Interviewer: The target is a bacterial restriction endonuclease type IV Mrr domain-containing protein: MSQYRKGYLFEKKTHSGVNEIISKFPELKSYGIESRGSKGAADIVFGIYNKKNKRRTWLGIQCKRGYVSMPEKKREVSAAMKNYGMVMFYCTPSKEKKTILEFYPDLEGWIKDWVKSLS

The starting antibody Fv, with heavy (HC) and light (LC) chains each numbered sequentially, is: VH: QVQLVQSGAEVKKPGSSVKVSCKASGYTFTDYNISWVRQAPGQGLEYLGIILVGPNVANYNEKFKGRVTITADKSTSTAYMELSSLRSEDTAVYYCARLPFGVEGFFVSMDVWGQGTMVTVSS VL: DVVMTQSPLSLPVTLGQPASISCRSSQSLLKFSDFTALYWFQQRPGQSPRRLIYEVSNRASGVPDRFSGSGSGTDFTLKISRVEAEDVGVYYCMQADHIPPTFGQGTKLEIK

Co-folded model of the target and the binder:
Amino acid sequence: MSQYRKGYLFEKKTHSGVNEIISKFPELKSYGIESRGSKGAADIVFGIYNKKNKRRTWLGIQCKRGYVSMPEKKREVSAAMKNYGMVMFYCTPSKEKKTILEFYPDLEGWIKDWVKSLS
Amino acid sequence: QVQLVQSGAEVKKPGSSVKVSCKASGYTFTDYNISWVRQAPGQGLEYLGIILVGPNVANYNEKFKGRVTITADKSTSTAYMELSSLRSEDTAVYYCARLPFGVEGFFVSMDVWGQGTMVTVSS
Amino acid sequence: DVVMTQSPLSLPVTLGQPASISCRSSQSLLKFSDFTALYWFQQRPGQSPRRLIYEVSNRASGVPDRFSGSGSGTDFTLKISRVEAEDVGVYYCMQADHIPPTFGQGTKLEIK
Repeated sequence: MSQYRKGYLFEKKTHSGVNEIISKFPELKSYGIESRGSKGAADIVFGIYNKKNKRRTWLGIQCKRGYVSMPEKKREVSAAMKNYGMVMFYCTPSKEKKTILEFYPDLEGWIKDWVKSLS
Repeated sequence: QVQLVQSGAEVKKPGSSVKVSCKASGYTFTDYNISWVRQAPGQGLEYLGIILVGPNVANYNEKFKGRVTITADKSTSTAYMELSSLRSEDTAVYYCARLPFGVEGFFVSMDVWGQGTMVTVSS
Repeated sequence: DVVMTQSPLSLPVTLGQPASISCRSSQSLLKFSDFTALYWFQQRPGQSPRRLIYEVSNRASGVPDRFSGSGSGTDFTLKISRVEAEDVGVYYCMQADHIPPTFGQGTKLEIK
């Protein structure tokens, strides 16, 4: 299987995994678009909307099957809102079980806090 | 008062490219997305793709991937669609349409449409 | 791609009489419990499409109450309770539950 095909399948798995996480929050509507063929900063972009308080934002998901240094992840995540108007997350396979997705920062935790916050 | 105003009609030869503009007014450009839809003479509507204006991310109907490029210029509140390697079957009216980000759905409300741009591809 | 099939494709109607347009999807459009991305557009002769109905049954702003939408799953209907001369045009359903969004073939409404 080519590296392109492996990357494509990982993006599809990530898209599905993010949808599963978002589905745990009934007050949210969401829509995800894979950004292939564009100059966007992320591999997948989700718009999320909280029906209860009318807040909205863009989530950017970078899909990496390989190593990305923690300094790089921290730098890109912290700058993403200013640079791209998105809250950024990295998605990688778990070291312990490659079928499990890991997010940096913690995506589900971030969403939980975001849903509870007042705007 | 919300408007999408498109560039004028174009006549093109096979193998060339066309770039259609769609200027938005009457709303905050980055709060909505812009999609492109075409209609061949006497035919139905066909989706080309979308630009998520805020994050500046495009997504394309696979049928047109490799030939279509959709962009947005936030400073002029204008979206663009460029279709390359034109063929006679690309003769159509090309529409831009606005999609809200919010309560009514993110992707396909298409609540406001441009007036359309006729693109004719002939030898 | 999800195929949207409209019937009839041509709909001659007498002024003041009701009209009904069917739209069937090749796949179910139920993604969320409170939301189905099924839309109806009207295109009058020589004009751009205009949104009539969003999310199955909600009338867009400025759309007369003689227009109504209904349905679920794979079967959807647009109804006009009393056809007026201004209703002449082509009507399209569109789904956005599955990417890419797809349109029905259109139904041409004409006055007899």

All structures and binding outcomes here are computed predictions, not measurements.

How's binding affected by HC Phe106 to Pro? The ring lies against target Lys29, Ser30, Tyr31, Gly47, Ile48 and Tyr49.

Designer: It isn't, really, in the prediction, so the starting design remains the current lead. Proline keeps only Lys29. New contacts may compensate, including salt bridges from HC Glu62 to target Arg36 and LC Glu55 to target Lys29.

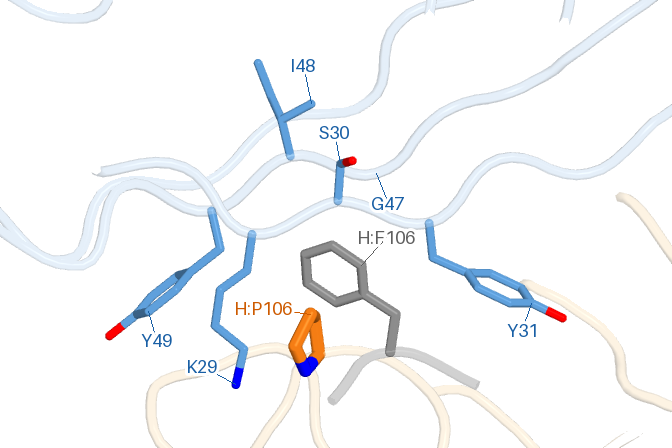
HC Phe106 to Pro, old side chain gray and new orange, with target residues including Lys29, Tyr31 and Tyr49 in blue. Throughout, dashed lines are the polar contacts of just the one model drawn; the text goes by what most predictions agree on, which may be fewer bonds.

Interviewer: HC Asn59 touches target Ile33 and hydrogen-bonds to the Glu34 backbone. With Asn59 to Tyr, is binding tightened or loosened?

Designer: Loosened, by the look of the prediction, so asparagine stays. The mutant cannot be placed reliably on the target, leaving no contacts to explain the loss.

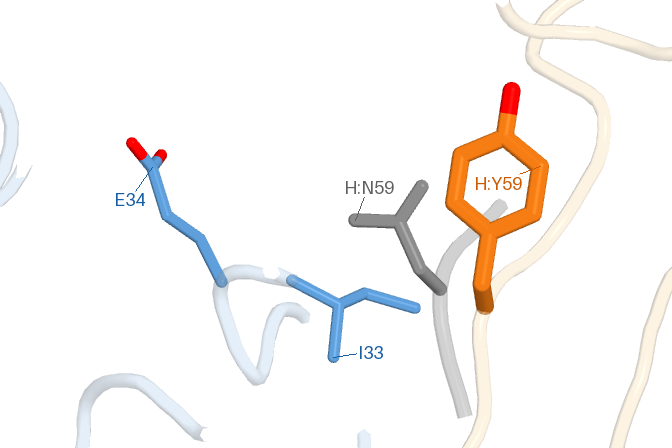
HC Asn59 to Tyr beside target Ile33 and Glu34.

Interviewer: LC Phe32 grazes target Ser30, and LC Asp34 forms a salt bridge with target Lys51. Gain, loss or no change from Phe32 to Tyr plus Asp34 to Ser?

Designer: A large predicted gain, and both carry forward. LC Tyr32 rests against target Tyr31, while LC Ser34 gives up the bridge and brushes target Lys29. Elsewhere, HC Phe107 meets target Trp58, LC Glu55 pairs with Lys29, and the LC Ala96 backbone hydrogen-bonds to Tyr31. The interface seems to settle more snugly, though neither substitution can take sole credit.

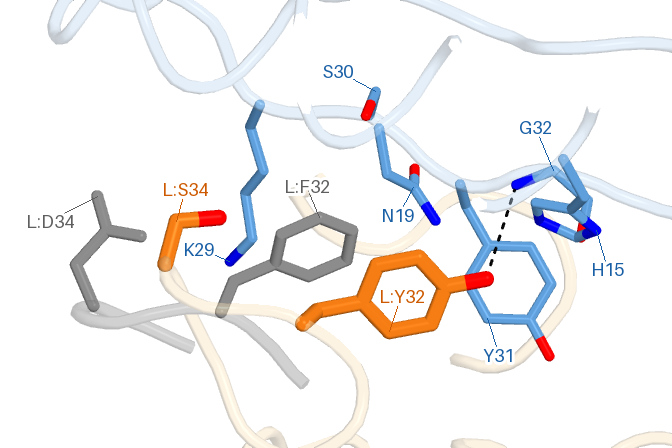
LC Phe32 to Tyr and Asp34 to Ser near target Lys29, Ser30 and Tyr31, with the old binder overlaid on the new pose.

Interviewer: HC Val57 contacts target Ser35 and Val45, and HC Phe106 now contacts target Tyr31 and Gly47. How does Val57 to Ile with Phe106 to Tyr look for binding?

Designer: Poor; predicted binding deteriorates sharply, and neither is kept. The isoleucine meets target Val45 and Met86, and the tyrosine shifts to target Lys29 and Tyr49. HC Phe107 loses target Trp58 and LC Ile99 loses target Ile33, suggesting that added bulk disturbs the surrounding hydrophobic fit.

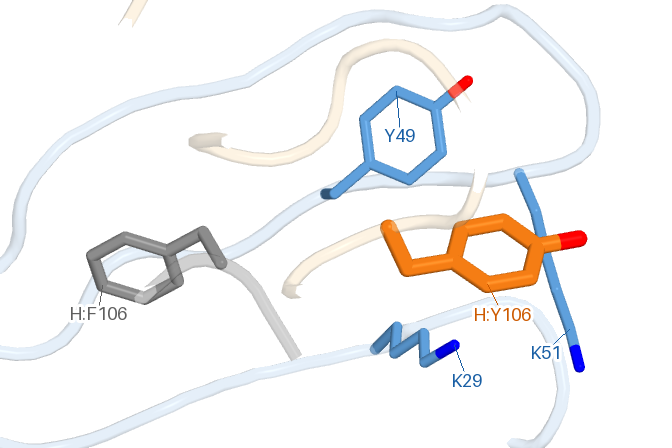
HC Phe106 to Tyr near target Lys29, Tyr49 and Lys51, with the old binder overlaid on the new pose.

Interviewer: LC Ile99 sits against target Ile33. Is the Ile99 to Leu mutant worth pursuing?

Designer: Yes, it is predicted to bind better and becomes the current lead. Leucine reaches target Tyr31 as well as Ile33, probably because its different branching suits this surface. LC Tyr32 also gains target Ser30, and LC Ser34 hydrogen-bonds to the target's Leu28 backbone.

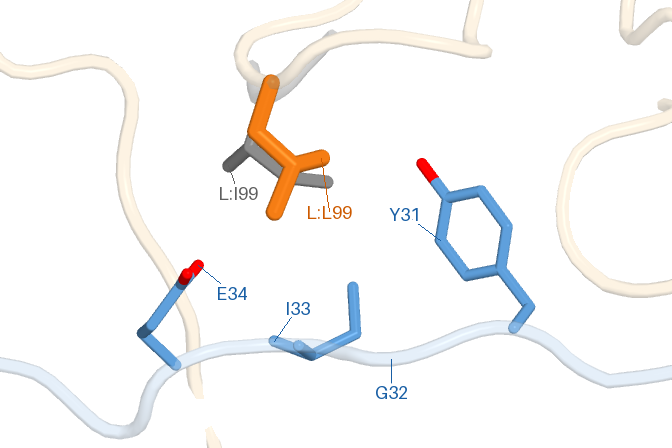
LC Ile99 to Leu beside target Tyr31 and Ile33.

Interviewer: The HC Gly102 backbone hydrogen-bonds to target Tyr49. Is Gly102 to Glu better, worse or the same as the current lead?

Designer: Worse, as modelled, so glycine stays. Glutamate only skims Tyr49, although HC Val103 gains contact there. Hydrogen bonds from HC Phe101 to target Arg56 and LC Ser34 to target Leu28 disappear. The long side chain may unsettle the loop.

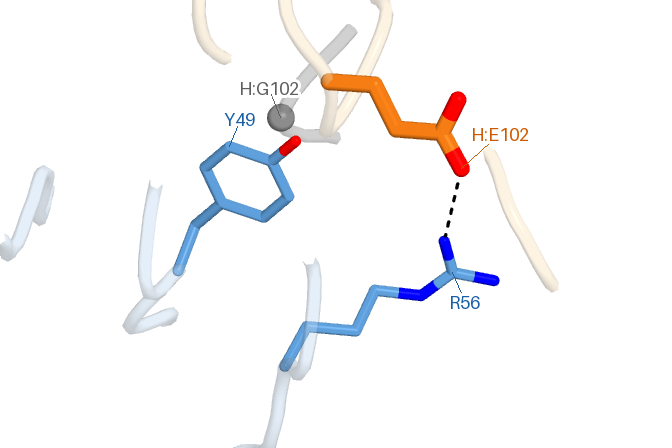
HC Gly102 to Glu with target Tyr49 and Arg56.

Interviewer: LC Lys31 leans on target His15, and the LC Ala96 backbone bonds to target Tyr31. How's binding affected by Lys31 to Arg plus Ala96 to Ser?

Designer: Negatively, the prediction says, and both are dropped. Serine preserves the backbone bond, but arginine finds no lasting partner. LC Tyr32 also loses target Ser30 and Tyr31, which may explain the decline, whichever substitution causes it.

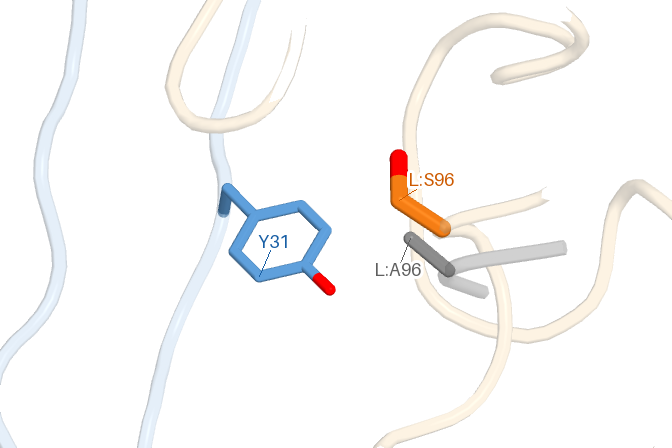
LC Ala96 to Ser beside target Tyr31.

Interviewer: HC Ala58 only brushes target Glu34, Ser35 and Arg36, while LC Leu99 spans target Tyr31 and Ile33. With Ala58 to Thr and Leu99 to Trp, is binding tightened or loosened?

Designer: Tightened, going by the prediction, making this the current lead. HC Thr58 forms a backbone-to-backbone hydrogen bond with Arg36, and HC Asn59 moves its packing from Ile33 to Arg36. The tryptophan keeps only Ile33. Pairing with the target's strand plausibly helps, but the larger ring could contribute too.

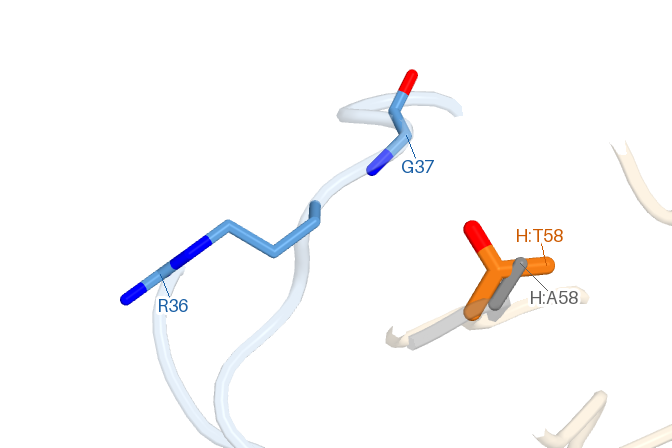
HC Ala58 to Thr with target Arg36 and Gly37.

Interviewer: HC Val57 still touches target Ser35 and Val45, and LC Glu55 pairs with target Lys29. Gain, loss or no change from Val57 to Leu with Glu55 to Tyr?

Designer: A large computed loss, so neither carries forward. No dependable arrangement of the complex emerges. Removing the salt bridge or crowding Val45 could be responsible, but both are conjecture.

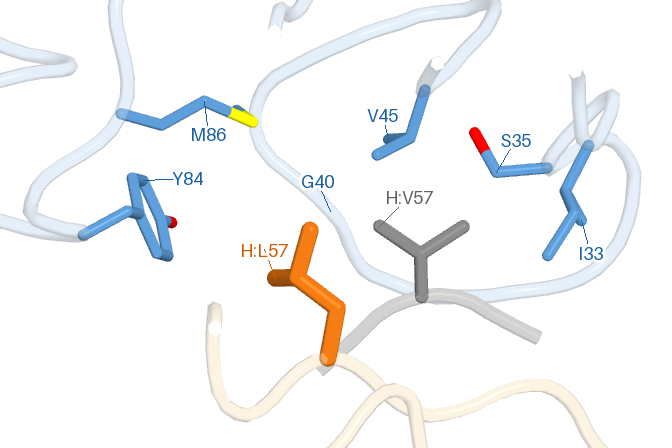
HC Val57 to Leu among target Ser35, Val45 and Met86.

Interviewer: HC Val103 lies against target Tyr49, and HC Val108 against target Tyr31. How does Val103 to Glu plus Val108 to Phe look?

Designer: Promising: predicted binding improves, and both join the current lead. HC Glu103 hydrogen-bonds to Tyr49, while HC Phe108 keeps the Tyr31 contact. A carboxylate suits a tyrosine's hydroxyl and an aromatic side chain suits its ring, so either or both may help.

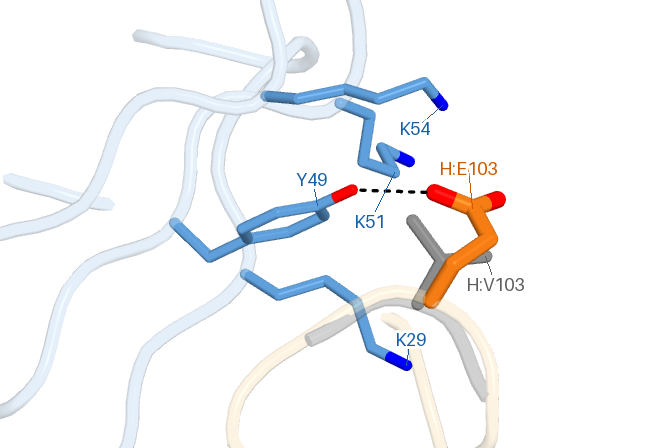
HC Val103 to Glu near target Lys29, Tyr49, Lys51 and Lys54.

Interviewer: HC Phe101 covers target Gly47, Ile48, Arg56 and Trp58, and its backbone bonds to Arg56. Is Phe101 to Leu worth pursuing?

Designer: Not for binding; that is predicted to be about unchanged, so phenylalanine stays. Leucine loses Gly47, Ile48 and the hydrogen bond, yet still presses against Arg56 and Trp58. That remaining packing may be enough.

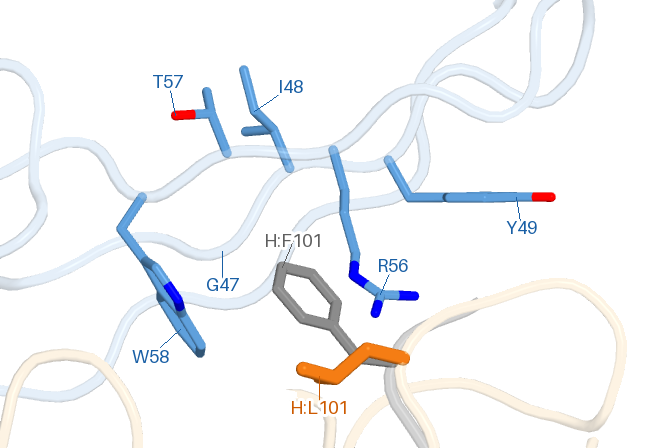
HC Phe101 to Leu with target Gly47, Ile48, Arg56 and Trp58.

Interviewer: HC Gly102 now just grazes target Lys29 and Tyr49, and LC His98 has no regular target partner. Is Gly102 to Asp with His98 to Tyr better, worse or the same?

Designer: About the same in the prediction, and neither is kept. The aspartate rests on Tyr49, the new tyrosine stays unengaged, and LC Tyr32 bonds to the target's Gly32 backbone. Aspartate may fit more easily than the longer glutamate, although the surrounding sequence also differs now.

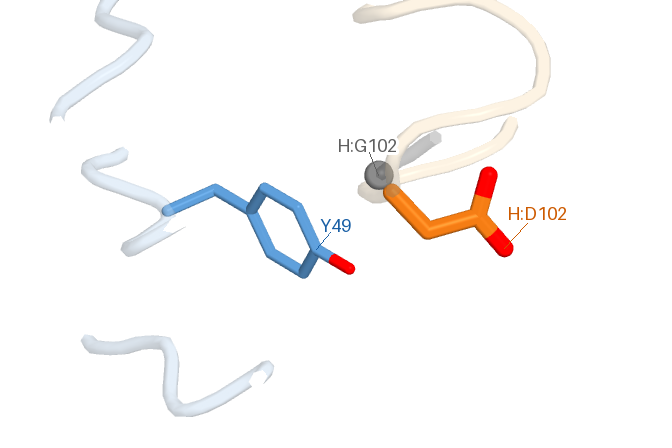
HC Gly102 to Asp beside target Tyr49.

Interviewer: HC Gly105 makes no consistent target contact, and LC Tyr32 now only skims target Asn19. How's binding affected by Gly105 to Glu plus Tyr32 to His?

Designer: Hardly at all, as computed, so the current lead stands. The glutamate finds no partner, while the histidine lies against target Tyr31. Exchanging one lightly engaged polar ring for another probably changes little.

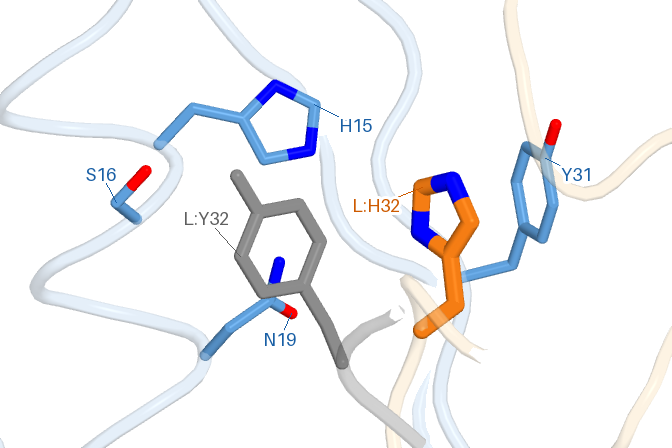
LC Tyr32 to His near target His15, Asn19 and Tyr31.

Interviewer: HC Asn59 bonds to the target's Glu34 backbone and touches Arg36; HC Phe101 still covers target Gly47, Ile48, Arg56 and Trp58. With Asn59 to Gln and Phe101 to Gly, is binding tightened or loosened?

Designer: Greatly loosened, by the prediction, and both are dropped. Glutamine keeps the Glu34 bond and touches target Ile33, while HC Thr58 trades its Arg36 backbone pairing for a bond to target Ser38. Glycine retains only the backbone bond to Arg56. Losing the packing that leucine partly preserves is a likely cost, but the altered strand pairing could matter too.

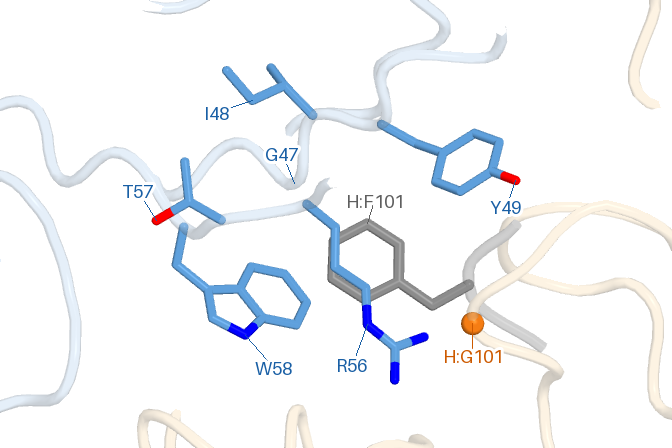
HC Phe101 to Gly with target Gly47, Ile48, Arg56 and Trp58.

Interviewer: LC Ala96 bonds through its backbone to target Tyr31. Gain, loss or no change from Ala96 to Gly?

Designer: No real change is predicted, so alanine stays. The backbone bond survives, which suggests the methyl group matters little.

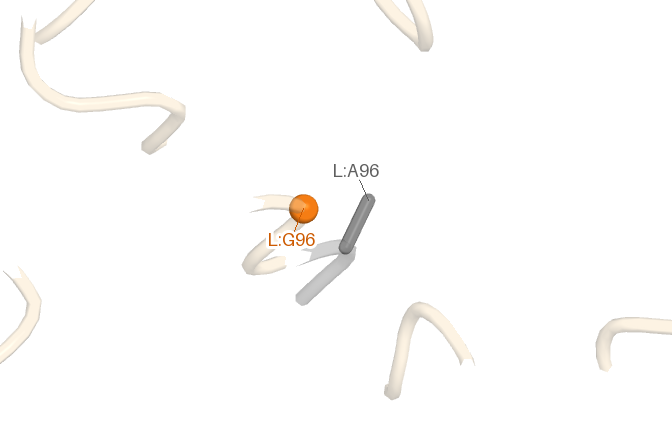
Close-up of LC Ala96 to Gly.

Interviewer: Which design comes out best overall?

Designer: The current lead, which is predicted to bind far better than the start, with a confidently modelled interface. It carries HC Ala58 to Thr, Val103 to Glu and Val108 to Phe, plus LC Phe32 to Tyr, Asp34 to Ser and Ile99 to Trp.

Its sequence is: VH: QVQLVQSGAEVKKPGSSVKVSCKASGYTFTDYNISWVRQAPGQGLEYLGIILVGPNVTNYNEKFKGRVTITADKSTSTAYMELSSLRSEDTAVYYCARLPFGEEGFFFSMDVWGQGTMVTVSS VL: DVVMTQSPLSLPVTLGQPASISCRSSQSLLKYSSFTALYWFQQRPGQSPRRLIYEVSNRASGVPDRFSGSGSGTDFTLKISRVEAEDVGVYYCMQADHWPPTFGQGTKLEIK

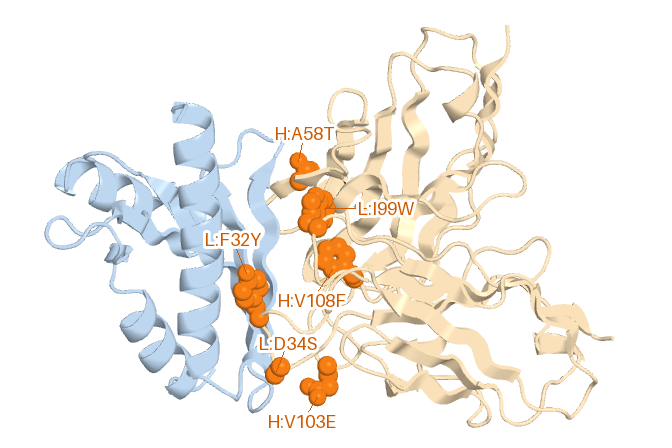
The whole final complex, target pale blue and binder pale orange, with side chains that differ from the start as orange spheres.

Interviewer: What does this target want from a binder?

Designer: The predictions favor hydrophobic cover across its strands. HC Leu52, Val57, Phe101 and Phe107, with LC Trp99, cover the patch formed by target Ile33, Val45, Gly47 and Trp58, while HC Phe106, Phe107 and Phe108 gather around target Tyr31. Not every ring is essential, since leucine is tolerated at HC 101 and proline at HC 106 in the starting design.

Around that patch, they favor matched polar partners. HC Thr58 and Asn59 bond to the target backbone at Arg36 and Glu34, and the LC Ala96 backbone bonds to target Tyr31. The acidic HC Asp31, HC Glu103 and LC Glu55 meet target Arg56, Tyr49 and Lys29, respectively. LC Tyr32 and Ser34 are favored as a pair.

They disfavor tyrosine at HC 59 and glutamate at HC 102. Enlarging HC Val57, stripping the side chain from HC 101 and removing the charge at LC 55 also look risky, though each appears only alongside another substitution.